Biochemist: A lone phenylalanine, set in a loop between glycine and proline, is the only aromatic residue at this site on a bacterial DsrE family protein. The binder is an antibody Fv.

The target: MEEKQEKIVYFCTSGADNAEKASICFAMANAGMALDMDVKVALQGKAVQLAQKGFTDHVPATGGFPALKKLISDYIAQGGEIHVCKPCMEERNIADSDLIEGAQVTAGGTLNIMAAASDAQMVY

The starting design: VH: EVQLVQSGAEVKKPGSSVKVSCKASGYTFTGGSMHWVRQAPGQGLEWIGEISLRHGVKNYNQKFKDRATLTVDKSTSTAYMELSSLRSEDTAVYYCARQELLPFGEFGMVIWGQGTLVTVSS VL: DIQMTQSPSSVSASVGDRVTITCKASQGIDSGLAWYQQKPGKSPKLLIYAANNLASGVPSRFSDSGSGTDFTLTISSLQPEDFATYFCQQDDDHTYTFGGGTKVEIK

Structural biologist: Every structure and binding effect here is a computed estimate that experiments would have to confirm. Numbering is sequential along each chain. Binder residues are marked heavy or light, and the rest are the target's. Each round starts from the parent, the best design so far.

Biochemist: We begin with heavy H55K + F104G. Heavy His55 in CDR-H2 rests on Gly79, and heavy Phe104 in CDR-H3 on Gly64 and Phe65. Is the variant predicted to bind more strongly or weakly?

Structural biologist: Neither, it is about on par, so the parent stays. Heavy Lys55 adds a hydrogen bond to the Gly79 backbone and a salt bridge with Glu81, while heavy Gly104 only grazes the Phe65 loop. Gain and loss may cancel.

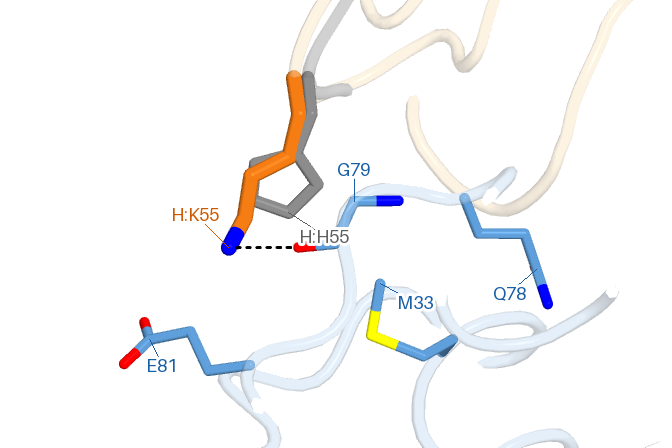
Heavy H55K near target Gly79 and Glu81, with the old side chain gray, the new one orange and target residues blue. The close-ups each come from a single predicted structure, whose polar contacts are dashed; the text follows the consensus of the predictions, so the two can differ.

Biochemist: In light S31N + D91N, light Ser31 in CDR-L1 has no lasting contact, while light Asp91 in CDR-L3 holds Lys70 by a salt bridge and a backbone hydrogen bond. Is this a predicted improvement?

Structural biologist: Yes, and both changes carry forward. Light Asn31 brushes Phe65 and Pro66, and light Asn91 keeps the backbone bond. Lys70 now pairs with heavy Glu106, heavy Thr30 bonds to Asp36, and heavy Phe107 reaches Ala34. The benefit may lie in this wider resettling.

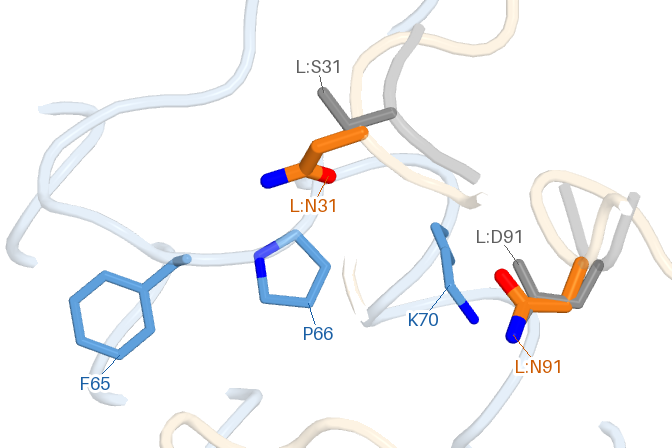
Light D91N + S31N with target Phe65, Pro66 and Lys70.

Biochemist: Next is heavy G105K + light N31S. Heavy Gly105 skims Ala27, Asn30 and Leu71, and light Asn31 skims Phe65 and Pro66. Does predicted affinity go up or down?

Structural biologist: Far down. No reliable pose emerges, so contacts cannot explain it. Lysine may be too large for the space around that glycine.

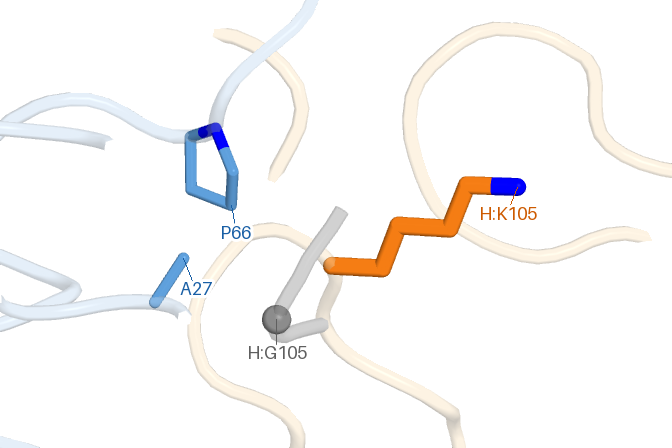
Heavy G105K laid onto the earlier design's pose, beside target Ala27 and Pro66.

Biochemist: Take heavy N59Y + F107S. Heavy Asn59 just reaches Ala77, while heavy Phe107 lies against Asn30, Ala34, Asp74 and Gln78. How would you describe the expected impact on binding?

Structural biologist: Strongly negative, most likely, and the binder cannot be placed with confidence. I suspect the loss of a ring spanning two helices, though the tyrosine could contribute.

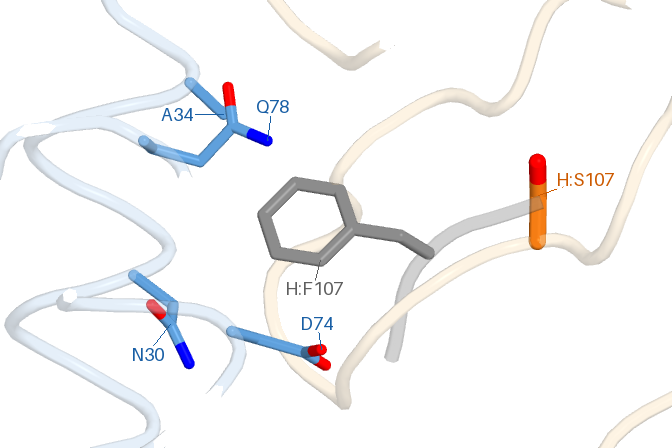
Heavy F107S with target Asn30, Ala34, Asp74 and Gln78.

Biochemist: With heavy G32N + N59F, both old residues make only faint contact: heavy Gly32 in CDR-H1 with Met33, Ala34 and Gln78, and heavy Asn59 with Ala77. A stronger or weaker binder?

Structural biologist: Much weaker, as modelled. Heavy Asn32 only grazes Ala34, heavy Phe59 settles on Ala77, and light Asn91 trades its backbone bond to Lys70 for packing. New hydrogen bonds appear elsewhere, so the contacts explain the drop poorly. Both aromatics tried at heavy 59 accompany large losses, but neither comes alone.

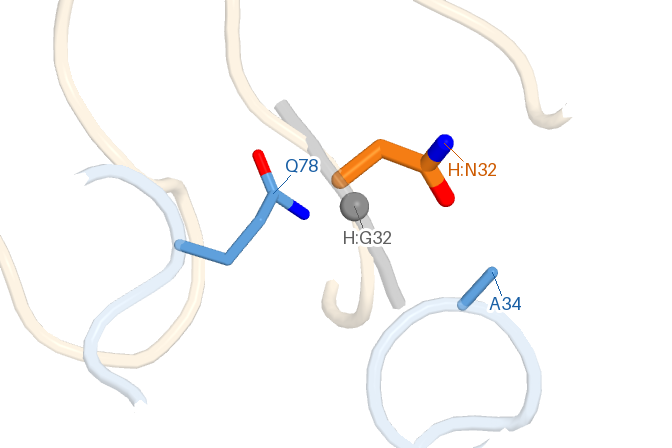
Heavy G32N beside target Ala34 and Gln78.

Biochemist: Now heavy E106F + light N91Q. Heavy Glu106 leans on Pro66 and pairs with Lys70, but sits near the like-charged Asp74. Light Asn91 has its backbone bond to Lys70. Does this improve on the parent?

Structural biologist: Yes, a predicted improvement, and it becomes the parent. Heavy Phe106 lies against Phe65 and Pro66. Light Gln91 keeps the backbone bond and light Tyr96 also bonds to Lys70, though heavy Leu101 leaves Ala34. A ring plausibly suits this nonpolar patch while removing the repulsion, but the glutamine's share is unknown.

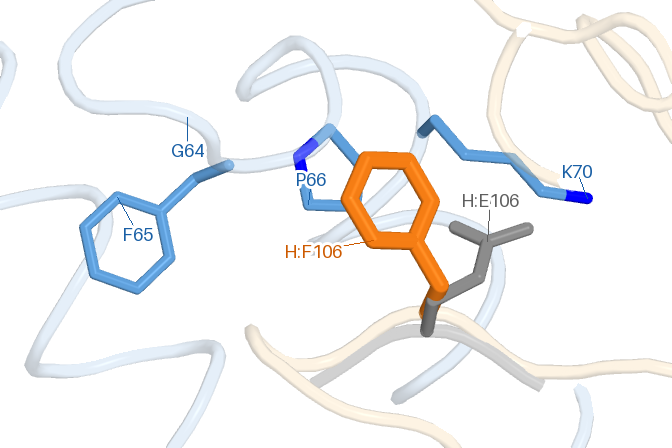
Heavy E106F with target Gly64, Phe65, Pro66 and Lys70.

Biochemist: Consider heavy G31S + R54F. Heavy Gly31 lightly touches Met33, Ala34 and Asp36. Heavy Arg54 lies along Gln5 and Asp36, forming a salt bridge with the latter. Which way does affinity move?

Structural biologist: Sharply down, in the prediction. Heavy Ser31 bonds to the Ala34 backbone, and heavy Leu101 replaces heavy Phe107 on Ala34. Heavy Phe54 meets Asp36 without a salt bridge. Covering a carboxylate with a nonpolar ring is probably costly, and the serine may be too.

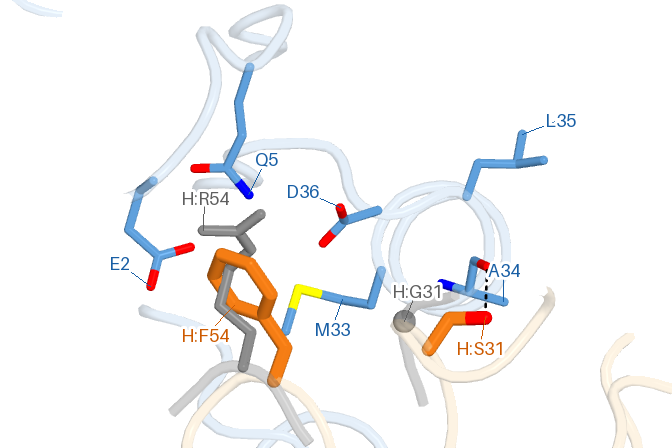
Heavy R54F + G31S with target Gln5, Met33, Ala34 and Asp36.

Biochemist: In heavy G31P + light N31D, the glycine has those same faint contacts, and light Asn31 in this parent bonds to the Phe65 backbone. What is the expected effect on binding?

Structural biologist: Negative, most likely. Heavy Pro31 presses on Ala34 and Asp36, heavy Phe107 again loses Ala34, and light Asp31 finds no stable partner. Proline may crowd the helix end, and aspartate lacks asparagine's hydrogen-bond donor.

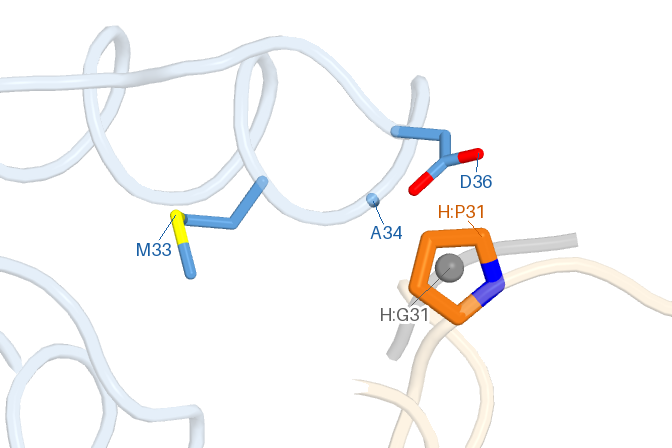
Heavy G31P beside target Met33, Ala34 and Asp36.

Biochemist: Then heavy G31K + light Q91N, replacing that glycine near Ala34 and the glutamine whose backbone holds Lys70. Stronger or weaker than the parent?

Structural biologist: Predicted to be far weaker, with no trustworthy pose to inspect. An earlier parent accommodates light Asn91, so the bulky lysine is my likelier suspect.

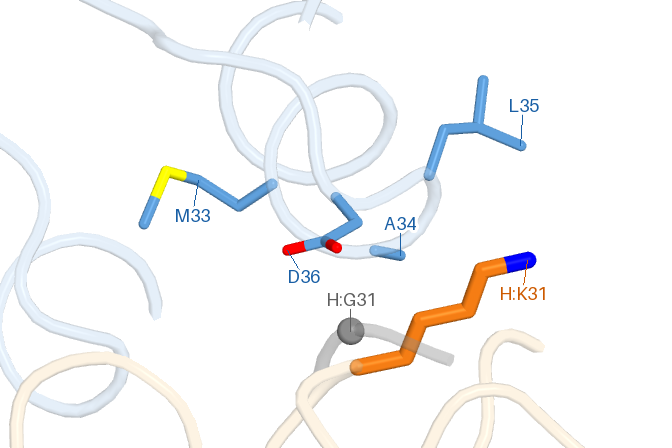
Heavy G31K with target Met33, Ala34, Leu35 and Asp36.

Biochemist: What about heavy F107L + light D93W? Heavy Phe107 spans Asn30, Ala34, Asp74 and Gln78, while light Asp93 hardly meets Lys70. Is an improvement predicted?

Structural biologist: No, a step backward. Heavy Leu107 keeps only Asp74. Light Trp93 lands on Ser73 and light Asp30 on Pro60, but light His94 loses part of its hold on Ser73 and Asp74. Leucine may underfill the ring's space, and tryptophan may displace the histidine.

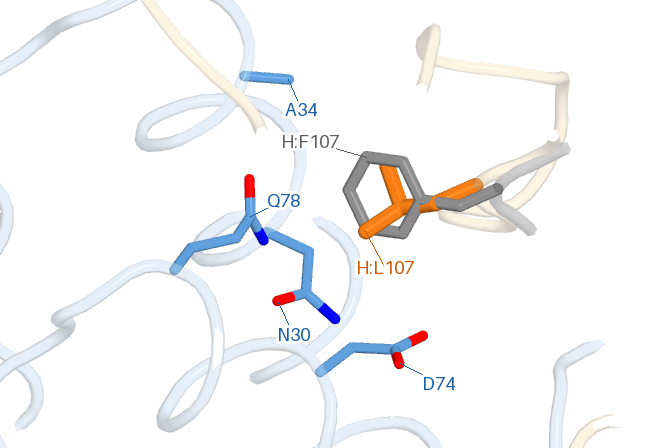
Heavy F107L among target Asn30, Ala34, Asp74 and Gln78.

Biochemist: In heavy S52N + G105A, heavy Ser52 rests on Gln78, and heavy Gly105 now skims Ala27, Pro66 and Leu71. Do these push computed affinity up or down?

Structural biologist: Down, by a lot. Heavy Asn52 hydrogen-bonds to Gln78, and heavy Ala105 contacts Pro66 and Lys70. However, heavy Phe106 loses Phe65 and Pro66, and heavy Phe104 loses Gly64. Even a methyl group may lever CDR-H3 off that loop, although the asparagine could also shift the fit.

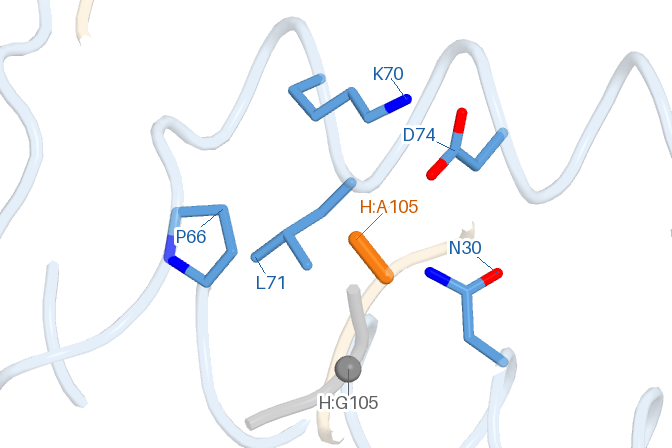
Heavy G105A, with the old binder laid onto the new pose, near target Pro66, Lys70 and Leu71.

Biochemist: Heavy G31T + F106Y changes the glycine near Ala34 and Asp36, and the ring on Phe65 and Pro66. How is binding expected to respond?

Structural biologist: Very negatively, most likely. Heavy Thr31 sits against Ala34 and Asp36, and heavy Tyr106 keeps the ring's contacts while bonding to the Gly64 backbone. Yet heavy Phe107 loses Ala34 and heavy Phe104 loses Gly64, so the new contacts may displace more useful ones.

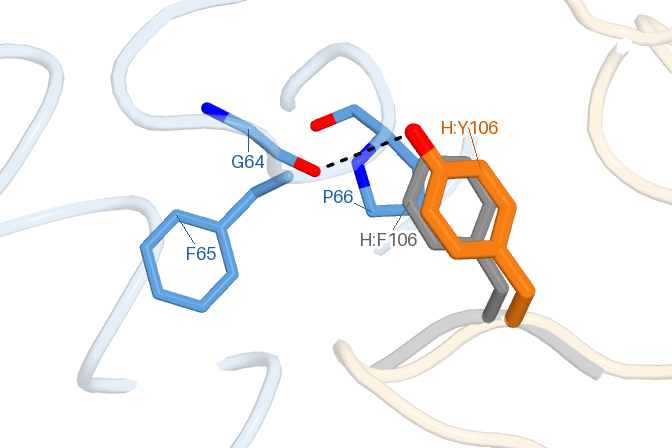
Heavy F106Y with target Gly64, Phe65 and Pro66.

Biochemist: And heavy F106Y + light N31S? That is the same ring, plus the asparagine bonded to the Phe65 backbone. Stronger or weaker?

Structural biologist: Neither, it is predicted about level with the parent, which stays. Heavy Tyr106 keeps the packing and bonds to the Gly64 and Phe65 backbones, while light Ser31 makes no persistent contact. Tyrosine seems tolerable, which points to the threonine in the previous round.

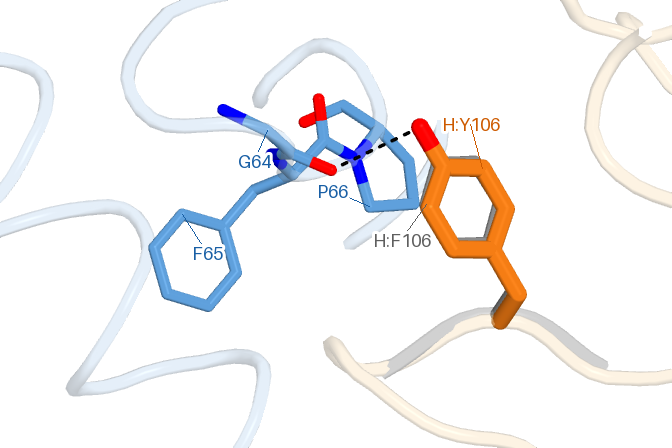
Heavy F106Y beside target Gly64, Phe65 and Pro66.

Biochemist: Now light N53R + D92Y. Light Asn53 in CDR-L2 has no regular partner, and light Asp92 only brushes Lys70. Is this predicted to beat the parent?

Structural biologist: Yes, and both changes are kept. Light Arg53 bonds to the Gly64 backbone, and light Tyr92 grazes Ala67, Lys69 and Lys70. Arginine's length probably lets it reach the loop, but either change could supply the gain.

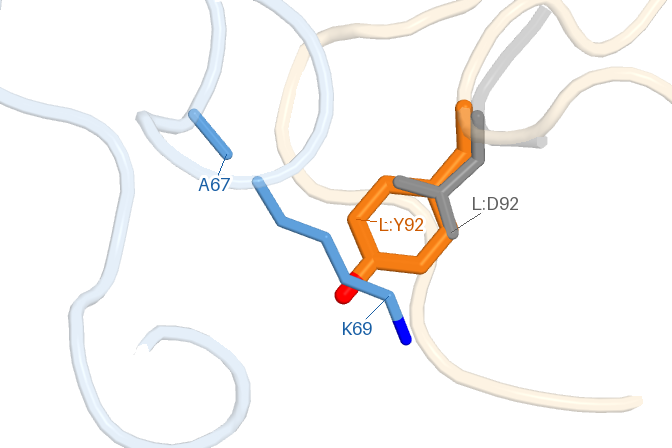
Light D92Y near target Ala67 and Lys69.

Biochemist: Heavy G105F + F106Y replaces the glycine by Ala27, Pro66 and Leu71, and the ring on Phe65 and Pro66. Is modelled affinity up or down?

Structural biologist: Far down. Heavy Phe105 scarcely reaches Pro66, and heavy Tyr106 leaves Phe65 to lie on Pro66 and Lys70, bonding to the Ala67 backbone. Heavy Phe104 loses Gly64 and heavy Phe107 loses Asn30. Since tyrosine seems tolerated, bulk at heavy 105 probably rearranges CDR-H3.

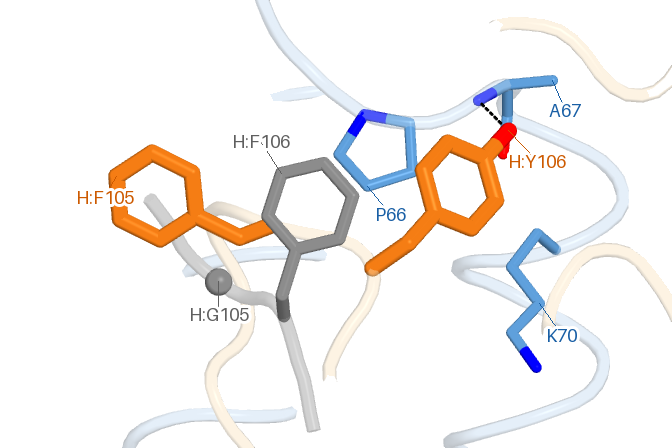
Heavy F106Y + G105F, with the old binder laid onto the new pose, near target Pro66, Ala67 and Lys70.

Biochemist: Which design comes out best overall?

Structural biologist: The one with heavy E106F and light S31N + N53R + D91Q + D92Y. It is predicted to bind far better than the start, with a confidently modelled interface.

Its sequence: VH: EVQLVQSGAEVKKPGSSVKVSCKASGYTFTGGSMHWVRQAPGQGLEWIGEISLRHGVKNYNQKFKDRATLTVDKSTSTAYMELSSLRSEDTAVYYCARQELLPFGFFGMVIWGQGTLVTVSS VL: DIQMTQSPSSVSASVGDRVTITCKASQGIDNGLAWYQQKPGKSPKLLIYAANRLASGVPSRFSDSGSGTDFTLTISSLQPEDFATYFCQQQYDHTYTFGGGTKVEIK

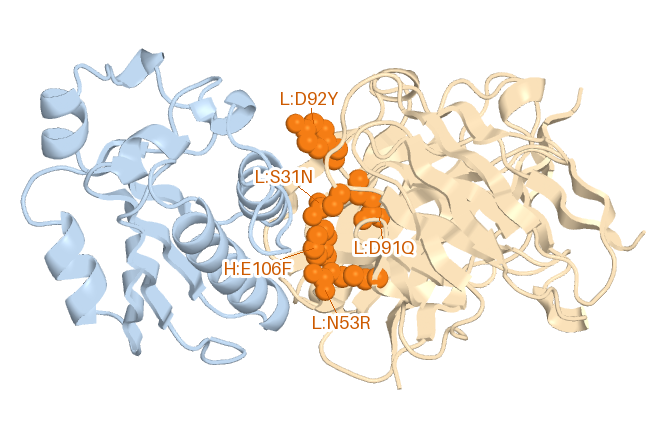
The whole final complex, target pale blue and binder pale orange, with side chains that differ from the start as orange spheres.

Biochemist: So what does this target want from a binder?

Structural biologist: Changes come in pairs, so individual roles are inferences. The predictions favor an aromatic CDR-H3: heavy Phe107 across the helices, and phenylalanine or perhaps tyrosine at heavy 106 on Phe65 and Pro66, with heavy Phe104 alongside. Polar partners surround those rings. Heavy Arg54 pairs with Glu3 and Asp36, light Asn31 and Arg53 bond to the Phe65 loop's backbone, light Gln91 and light Tyr96 hold Lys70, and light His94 holds Ser73 and Asp74.

They also favor keeping glycine at heavy 31 and 105, where every replacement tried accompanies a loss, and possibly at heavy 32. They disfavor shrinking heavy Phe107, removing the charge at heavy 54 and, tentatively, aromatics at heavy 59. In these models, a new contact tends not to pay when the CDR-H3 rings lose theirs.